Substitutions in a nanobody modelled against a Streptomyces Allergen V5/Tpx-1 family protein

The starting design was a 114-residue nanobody, modelled against a largely helical surface of an Allergen V5/Tpx-1 family protein from Streptomyces. All structures and effects described here came from comparing computed models, and none was measured. Numbering is sequential along each chain, not by an antibody scheme.

Starting design: QVQLVETGGGLVQPGGSLRLSCTASGFTSRLAFMTWYRQAPGKQRELVAVIFYDGDFINYTDSVRGRFTISRDNTKNMVYLQMNSLKPEDTAVYYCNVIFYNSWGQGTQVTVSS

Target: MVEASAAPAAPQAAGALPAAQAKVLELVNQARAAAGCPALTANEKLTKAAQDHSADMAAHRNMSHTGSDGSDAGQRITRAGYQWRTYGENVAYGYSTPEQVMEGWMNSPGHKRNILDCSYKEIGIGLAQPGQYWTQDFGATR

Backbone model:
Amino acid sequence: MVEASAAPAAPQAAGALPAAQAKVLELVNQARAAAGCPALTANEKLTKAAQDHSADMAAHRNMSHTGSDGSDAGQRITRAGYQWRTYGENVAYGYSTPEQVMEGWMNSPGHKRNILDCSYKEIGIGLAQPGQYWTQDFGATR
Amino acid sequence: QVQLVETGGGLVQPGGSLRLSCTASGFTSRLAFMTWYRQAPGKQRELVAVIFYDGDFINYTDSVRGRFTISRDNTKNMVYLQMNSLKPEDTAVYYCNVIFYNSWGQGTQVTVSS
């Protein structure tokens, strides 16, 4: 019996932002401060939704707001247990650093509008390999 | 490796004007927005003004609103800060920055005193 076959590395634990996602949060809040919006706080439920979507996009090599199961961002956020009043989502792939993905999003009017929407209170951030698939899920609760 | 060079500082009397310039180089992509910060002695750097690439957003800290004007020249990757009605509390080293990059120039000293 061969038990030495490599298992994939365990996924990062939900609920804590790894260094790259923590840096994205910092940069989001720098942009929001410059625009006069309140800072966002990380939310474990939004982070779960964002991380799962990043993993789904990486597994299927498909950057989309639509999950491989047909879900939209609101459905994914609801499944993660977040009782949203409002939500938004940014996705990207292929950026190797937090600064690069943030610059890309801020140069896109639709993505910039999400980052600078002062009505959001919370954010979740995901990053998955291979291909460097990024997700931001923004929200405010009921 | 964004490199930033600030110029235009100096000594002025209260009520005077200065125009600061900043050249940004060493980047590989369009810079989404550029900023001016200042640091007075014994204080932390504070945001002064921000301008987005396409000019759809400009913002100022309250203490300079109506007195300072930020502008940019995207063909040269330059940003400017026109400072009018200067006050002693505007005395600081002024820095420009591309907000997501941790690269700072030497800054340019502005001193407002009678």

The binder's Phe33 and Phe100 covered a hydrophobic patch around the target's Ala31 and Met106. CDR1 hydrogen-bonded to the target's Glu103 and Asn107, while CDR2 lay over its Ala34 and Ala35 and formed salt bridges from Asp54 and Asp56 to its Lys112. Each variant was built on and compared with the best design so far, called the reference. Substitutions always refer to the binder.

Ile99→Leu altered a CDR3 residue that rested against the target's Gln30. It was predicted to be tolerated, with no clear gain, and was not kept. Leucine met the target's Glu103 and Met106 instead, and the hydrogen bond to Glu103 passed from the binder's Ala32 backbone to its Ser29. These exchanges may have balanced out.

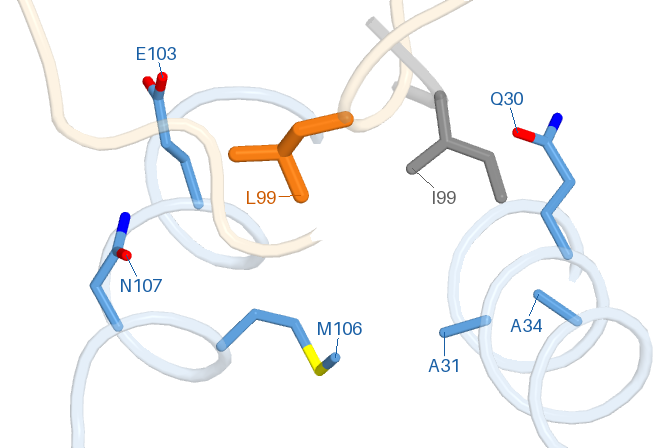
Ile99→Leu near the target's Gln30, Glu103 and Met106, with the old side chain gray, the new one orange and target residues blue. Only one of the repeated predictions is pictured each time, with dashes for its possible hydrogen bonds; only those that persist from model to model count as bonds in the text.

Ser29→Phe and Leu31→Ile were made together in CDR1. Both original residues grazed the target's Glu103, and Leu31 also its Asn107. The variant was expected to be a much weaker binder and was dropped. It could not be placed reliably on the target, and neither substitution could be singled out as the cause.

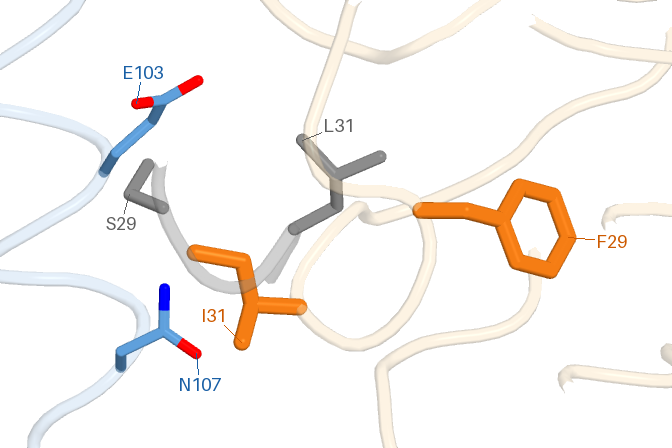
Ser29→Phe and Leu31→Ile beside the target's Glu103 and Asn107.

Phe57→Ile replaced a CDR2 ring lying against the target's Ala35. This variant was predicted to bind better and became the reference. Isoleucine kept that contact, and the binder's Phe33 reached the target's Ala34, although the binder's Ala32 and Phe52 lost touch with Met106 and Leu116, respectively. The smaller side chain perhaps let the binder settle more closely over the target's alanines.

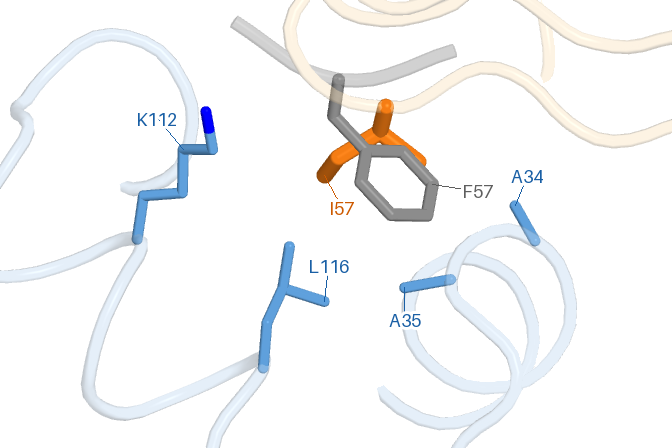
Phe57→Ile with the target's Ala34, Ala35, Lys112 and Leu116.

Ala32→Gly removed the methyl group from a residue whose backbone hydrogen-bonded to the target's Glu103. Predicted binding was essentially unchanged, so the reference stood. Glycine made the same bond, suggesting that the methyl contributed little.

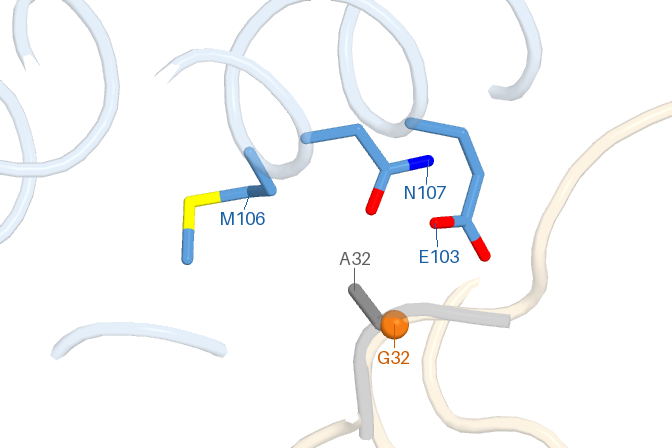
Ala32→Gly with the target's Glu103, Met106 and Asn107.

Phe52→Ile changed the CDR2 residue that leaned on the target's Met106 and Lys112. The substitution was predicted to be severely damaging and was discarded. Isoleucine only brushed the target's Lys112 and Leu116, and a regained contact between the binder's Ala32 and Met106 did not compensate. A short, branched side chain probably could not span the gap that the ring had filled.

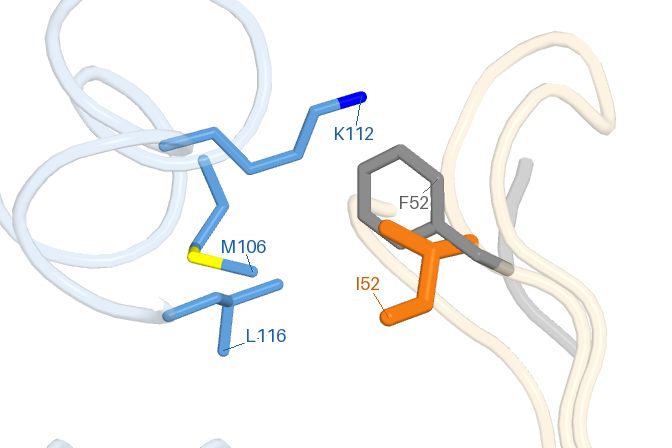
Phe52→Ile with the target's Met106, Lys112 and Leu116.

Phe52→Tyr added a hydroxyl to that same ring between the target's Met106 and Lys112. The result was expected to be a stronger binder and was adopted as the reference. Tyrosine stayed against Lys112 and hydrogen-bonded to the Met106 backbone, while the binder's Ala32 touched Met106 again. The gain plausibly came from adding a polar anchor while retaining the aromatic surface.

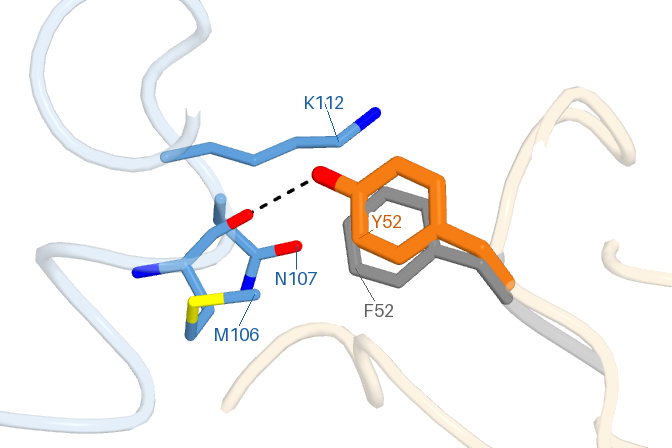
Phe52→Tyr with the target's Met106, Asn107 and Lys112.

Ala32→Asn put an amide where alanine touched the target's Met106 and made its backbone bond to Glu103. The variant was predicted to bind worse and was set aside. Asparagine kept the Met106 contact and bonded to the target's Asn107, and the binder's Ile99 reached the target's Ala31. However, the Glu103 bond disappeared, as did the bond from the binder's Arg30 backbone to Asn107. The larger side chain may have nudged CDR1 out of position.

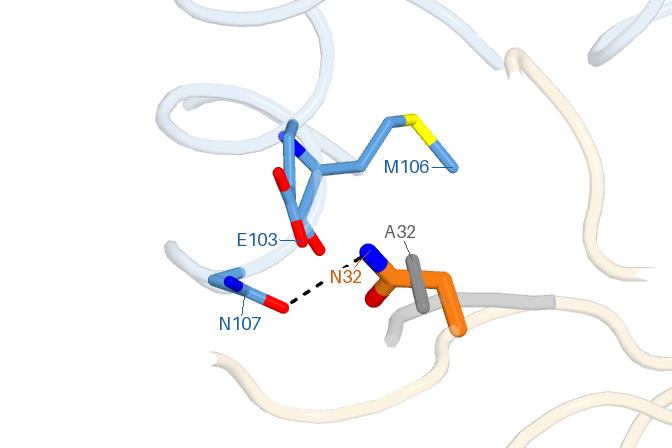
Ala32→Asn with the target's Glu103, Met106 and Asn107.

Arg30→Pro was combined with the reversion Ile57→Phe. Arg30 hydrogen-bonded to the target's Asn107 through backbone and side chain, and Ile57 lay on its Ala35. The pair was predicted to be highly damaging and was not retained. No dependable binding arrangement emerged. Because the starting design had accommodated Phe57, suspicion fell mainly on proline, which lacks a backbone NH and restricts loop shape, but it was not tested alone.

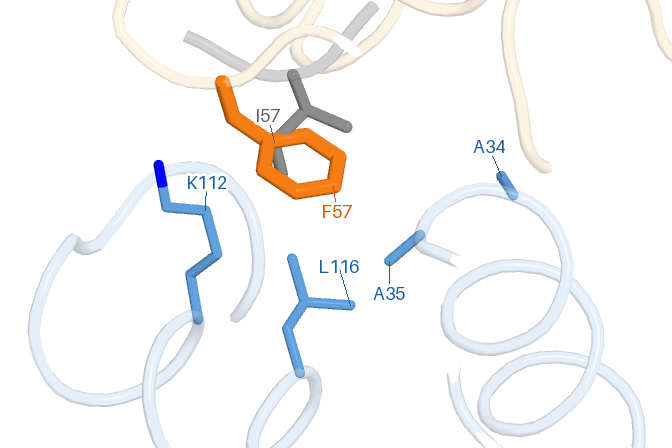
Ile57→Phe, one substitution of the pair, with the target's Ala34, Ala35, Lys112 and Leu116.

Leu31→Tyr came together with Tyr52→Asn. Leu31 had only slight contact with the target's Glu103, whereas Tyr52 bonded to its Met106 backbone and rested on its Lys112. Far weaker binding was predicted, and the reference was unchanged. The variant's position on the target was uncertain. Losing the ring at 52 could have hurt, as it apparently had with isoleucine, but so could the added bulk at 31.

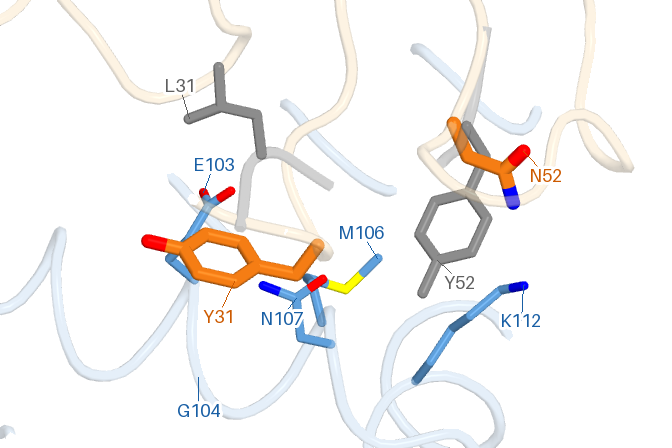
Leu31→Tyr and Tyr52→Asn, laid onto the reference's pose, with the target's Glu103, Met106, Asn107 and Lys112.

Ile99→Leu returned, this time with Asn102→Asp. In the reference, Ile99 touched the target's Gln30, and Asn102 had no consistent target contact. The combination was predicted to be advantageous and became the reference. Leucine stayed on Gln30 and aspartate found no steady partner. The binder's Arg30 lost its bond to the target's Asn107 backbone, and its Ala32 left Met106, so the contacts did not explain the gain. Leucine alone had been neutral in an earlier background, leaving open whether aspartate or the pairing was responsible.

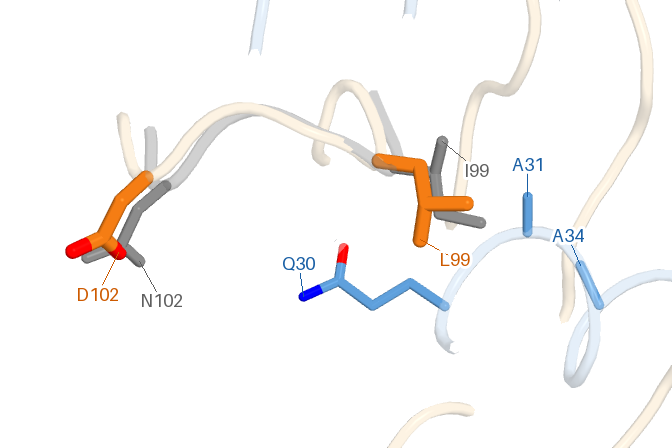
Ile99→Leu and Asn102→Asp with the target's Gln30, Ala31 and Ala34.

Tyr101→Leu exchanged a CDR3 ring that lay along the target's Glu99 and Glu103. This variant was expected to be a weaker binder and was not carried forward. Leucine made no lasting contact with the target, though the binder's Ala32 met Met106 again. Tyrosine's long, flat, partly polar side chain probably suited the glutamates better.

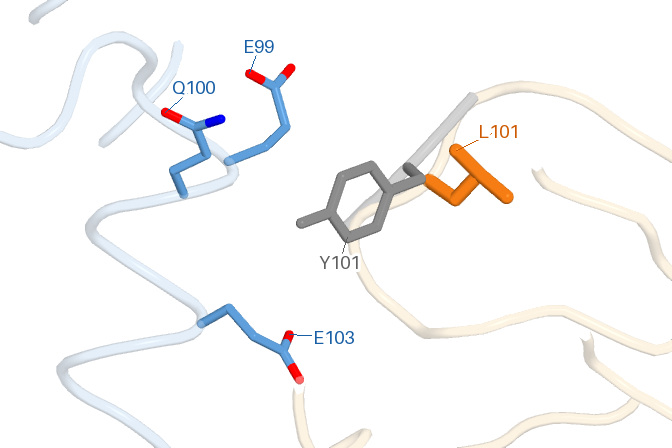
Tyr101→Leu with the target's Glu99, Gln100 and Glu103.

Leu31→Tyr was then made alone, at a position that only skimmed the target's Glu103. It was predicted to bind far worse and was dropped. Tyrosine touched Glu103 just as lightly, so the contacts offered no explanation. Leucine might instead have supported the shape of CDR1. This substitution could by itself have accounted for much of the earlier loss seen alongside Tyr52→Asn.

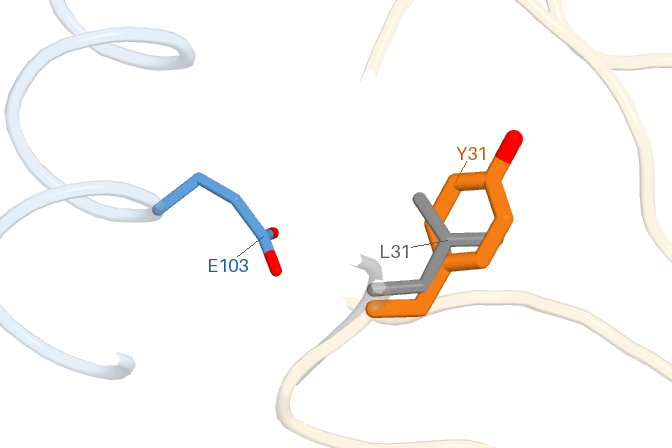
Leu31→Tyr beside the target's Glu103.

Arg30→Gln removed the charge from the residue that lay against the target's Asn107 and hydrogen-bonded to it. The change was predicted to be tolerated but brought no advantage, and arginine stayed. Glutamine reproduced the backbone and side-chain bonds, which suggested that hydrogen bonding mattered here more than charge.

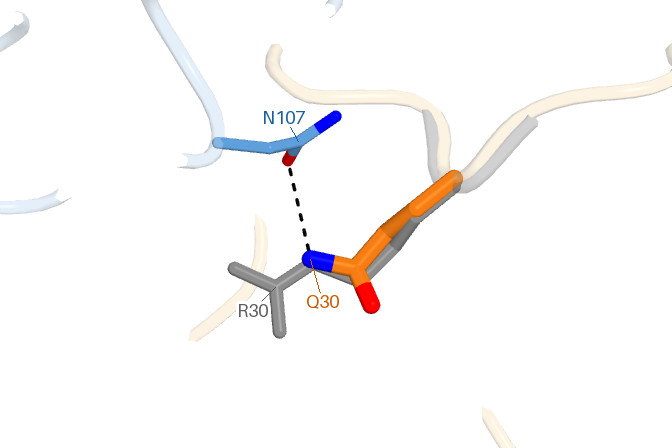
Arg30→Gln beside the target's Asn107.

Ala32→Pro introduced a rigid ring where the backbone bonded to the target's Glu103. The variant was predicted to bind worse and was not kept. Proline touched the target's Glu103, Met106 and Asn107 but could not donate that bond. The binder's Ser29, Arg30 and Leu99 gained contacts, while its Tyr101 left the target's Glu99. Together with the glycine and asparagine results, this suggested a preference for a very small residue with a free backbone NH.

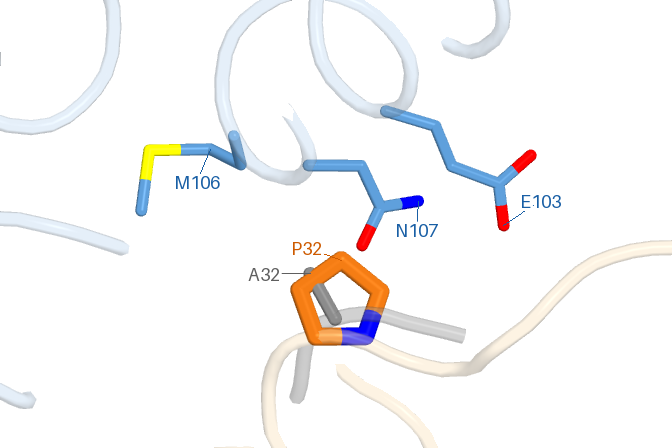
Ala32→Pro with the target's Glu103, Met106 and Asn107.

Phe33→Val shortened a CDR1 side chain that covered the target's Ala31, Ala34 and Met106. A much weaker binder was expected from this change, and the reference was retained. Valine scarcely reached Met106. Despite some new contacts nearby, the binder's Tyr52 lost its bond to the Met106 backbone and its Tyr101 lost the target's Glu99. Removing the ring likely left a hollow in the hydrophobic core and shifted the surrounding contacts.

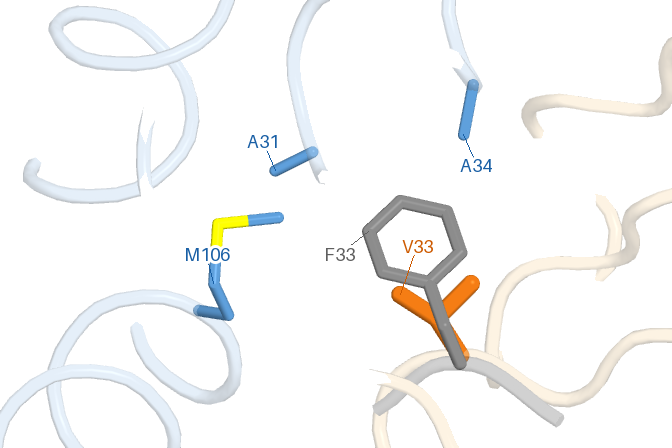
Phe33→Val with the target's Ala31, Ala34 and Met106.

The best design overall carried Phe52→Tyr, Phe57→Ile, Ile99→Leu and Asn102→Asp. It was predicted to bind far better than the starting design, and its interface was modelled with confidence.

Final design: QVQLVETGGGLVQPGGSLRLSCTASGFTSRLAFMTWYRQAPGKQRELVAVIYYDGDIINYTDSVRGRFTISRDNTKNMVYLQMNSLKPEDTAVYYCNVLFYDSWGQGTQVTVSS

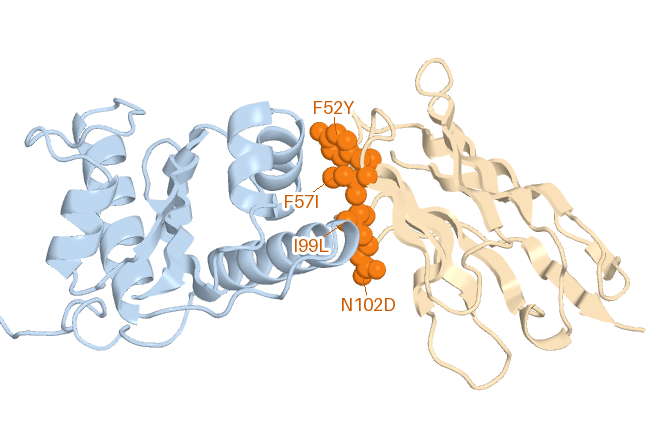
The final complex, with the target pale blue, the binder pale orange and side chains that differ from the start as orange spheres.

For this target, the predictions favored an aromatic core. That meant phenylalanine at binder position 33 over the target's Ala31, Ala34 and Met106, tyrosine at 52 against its Lys112 and bonded to its Met106 backbone, and tyrosine at 101 along its Glu99 and Glu103. Isoleucine was preferred to phenylalanine at 57, over the target's Ala35. In CDR1, position 30 suited a long hydrogen-bonding residue such as arginine or glutamine facing the target's Asn107, and position 32 suited alanine or glycine. Leu99 and Asp102 were favored only as a pair.

The binder's Phe100 also lay in the hydrophobic patch, its Asp56 paired with the target's Lys112, and its Val50 and Asn59 met the target's Ala34, but none of these was varied. The predictions argued against smaller aliphatic replacements for the rings at 33, 52 and 101, against asparagine or proline at 32, and probably against proline at 30. They also disfavored tyrosine at 31, even though that position hardly met the target.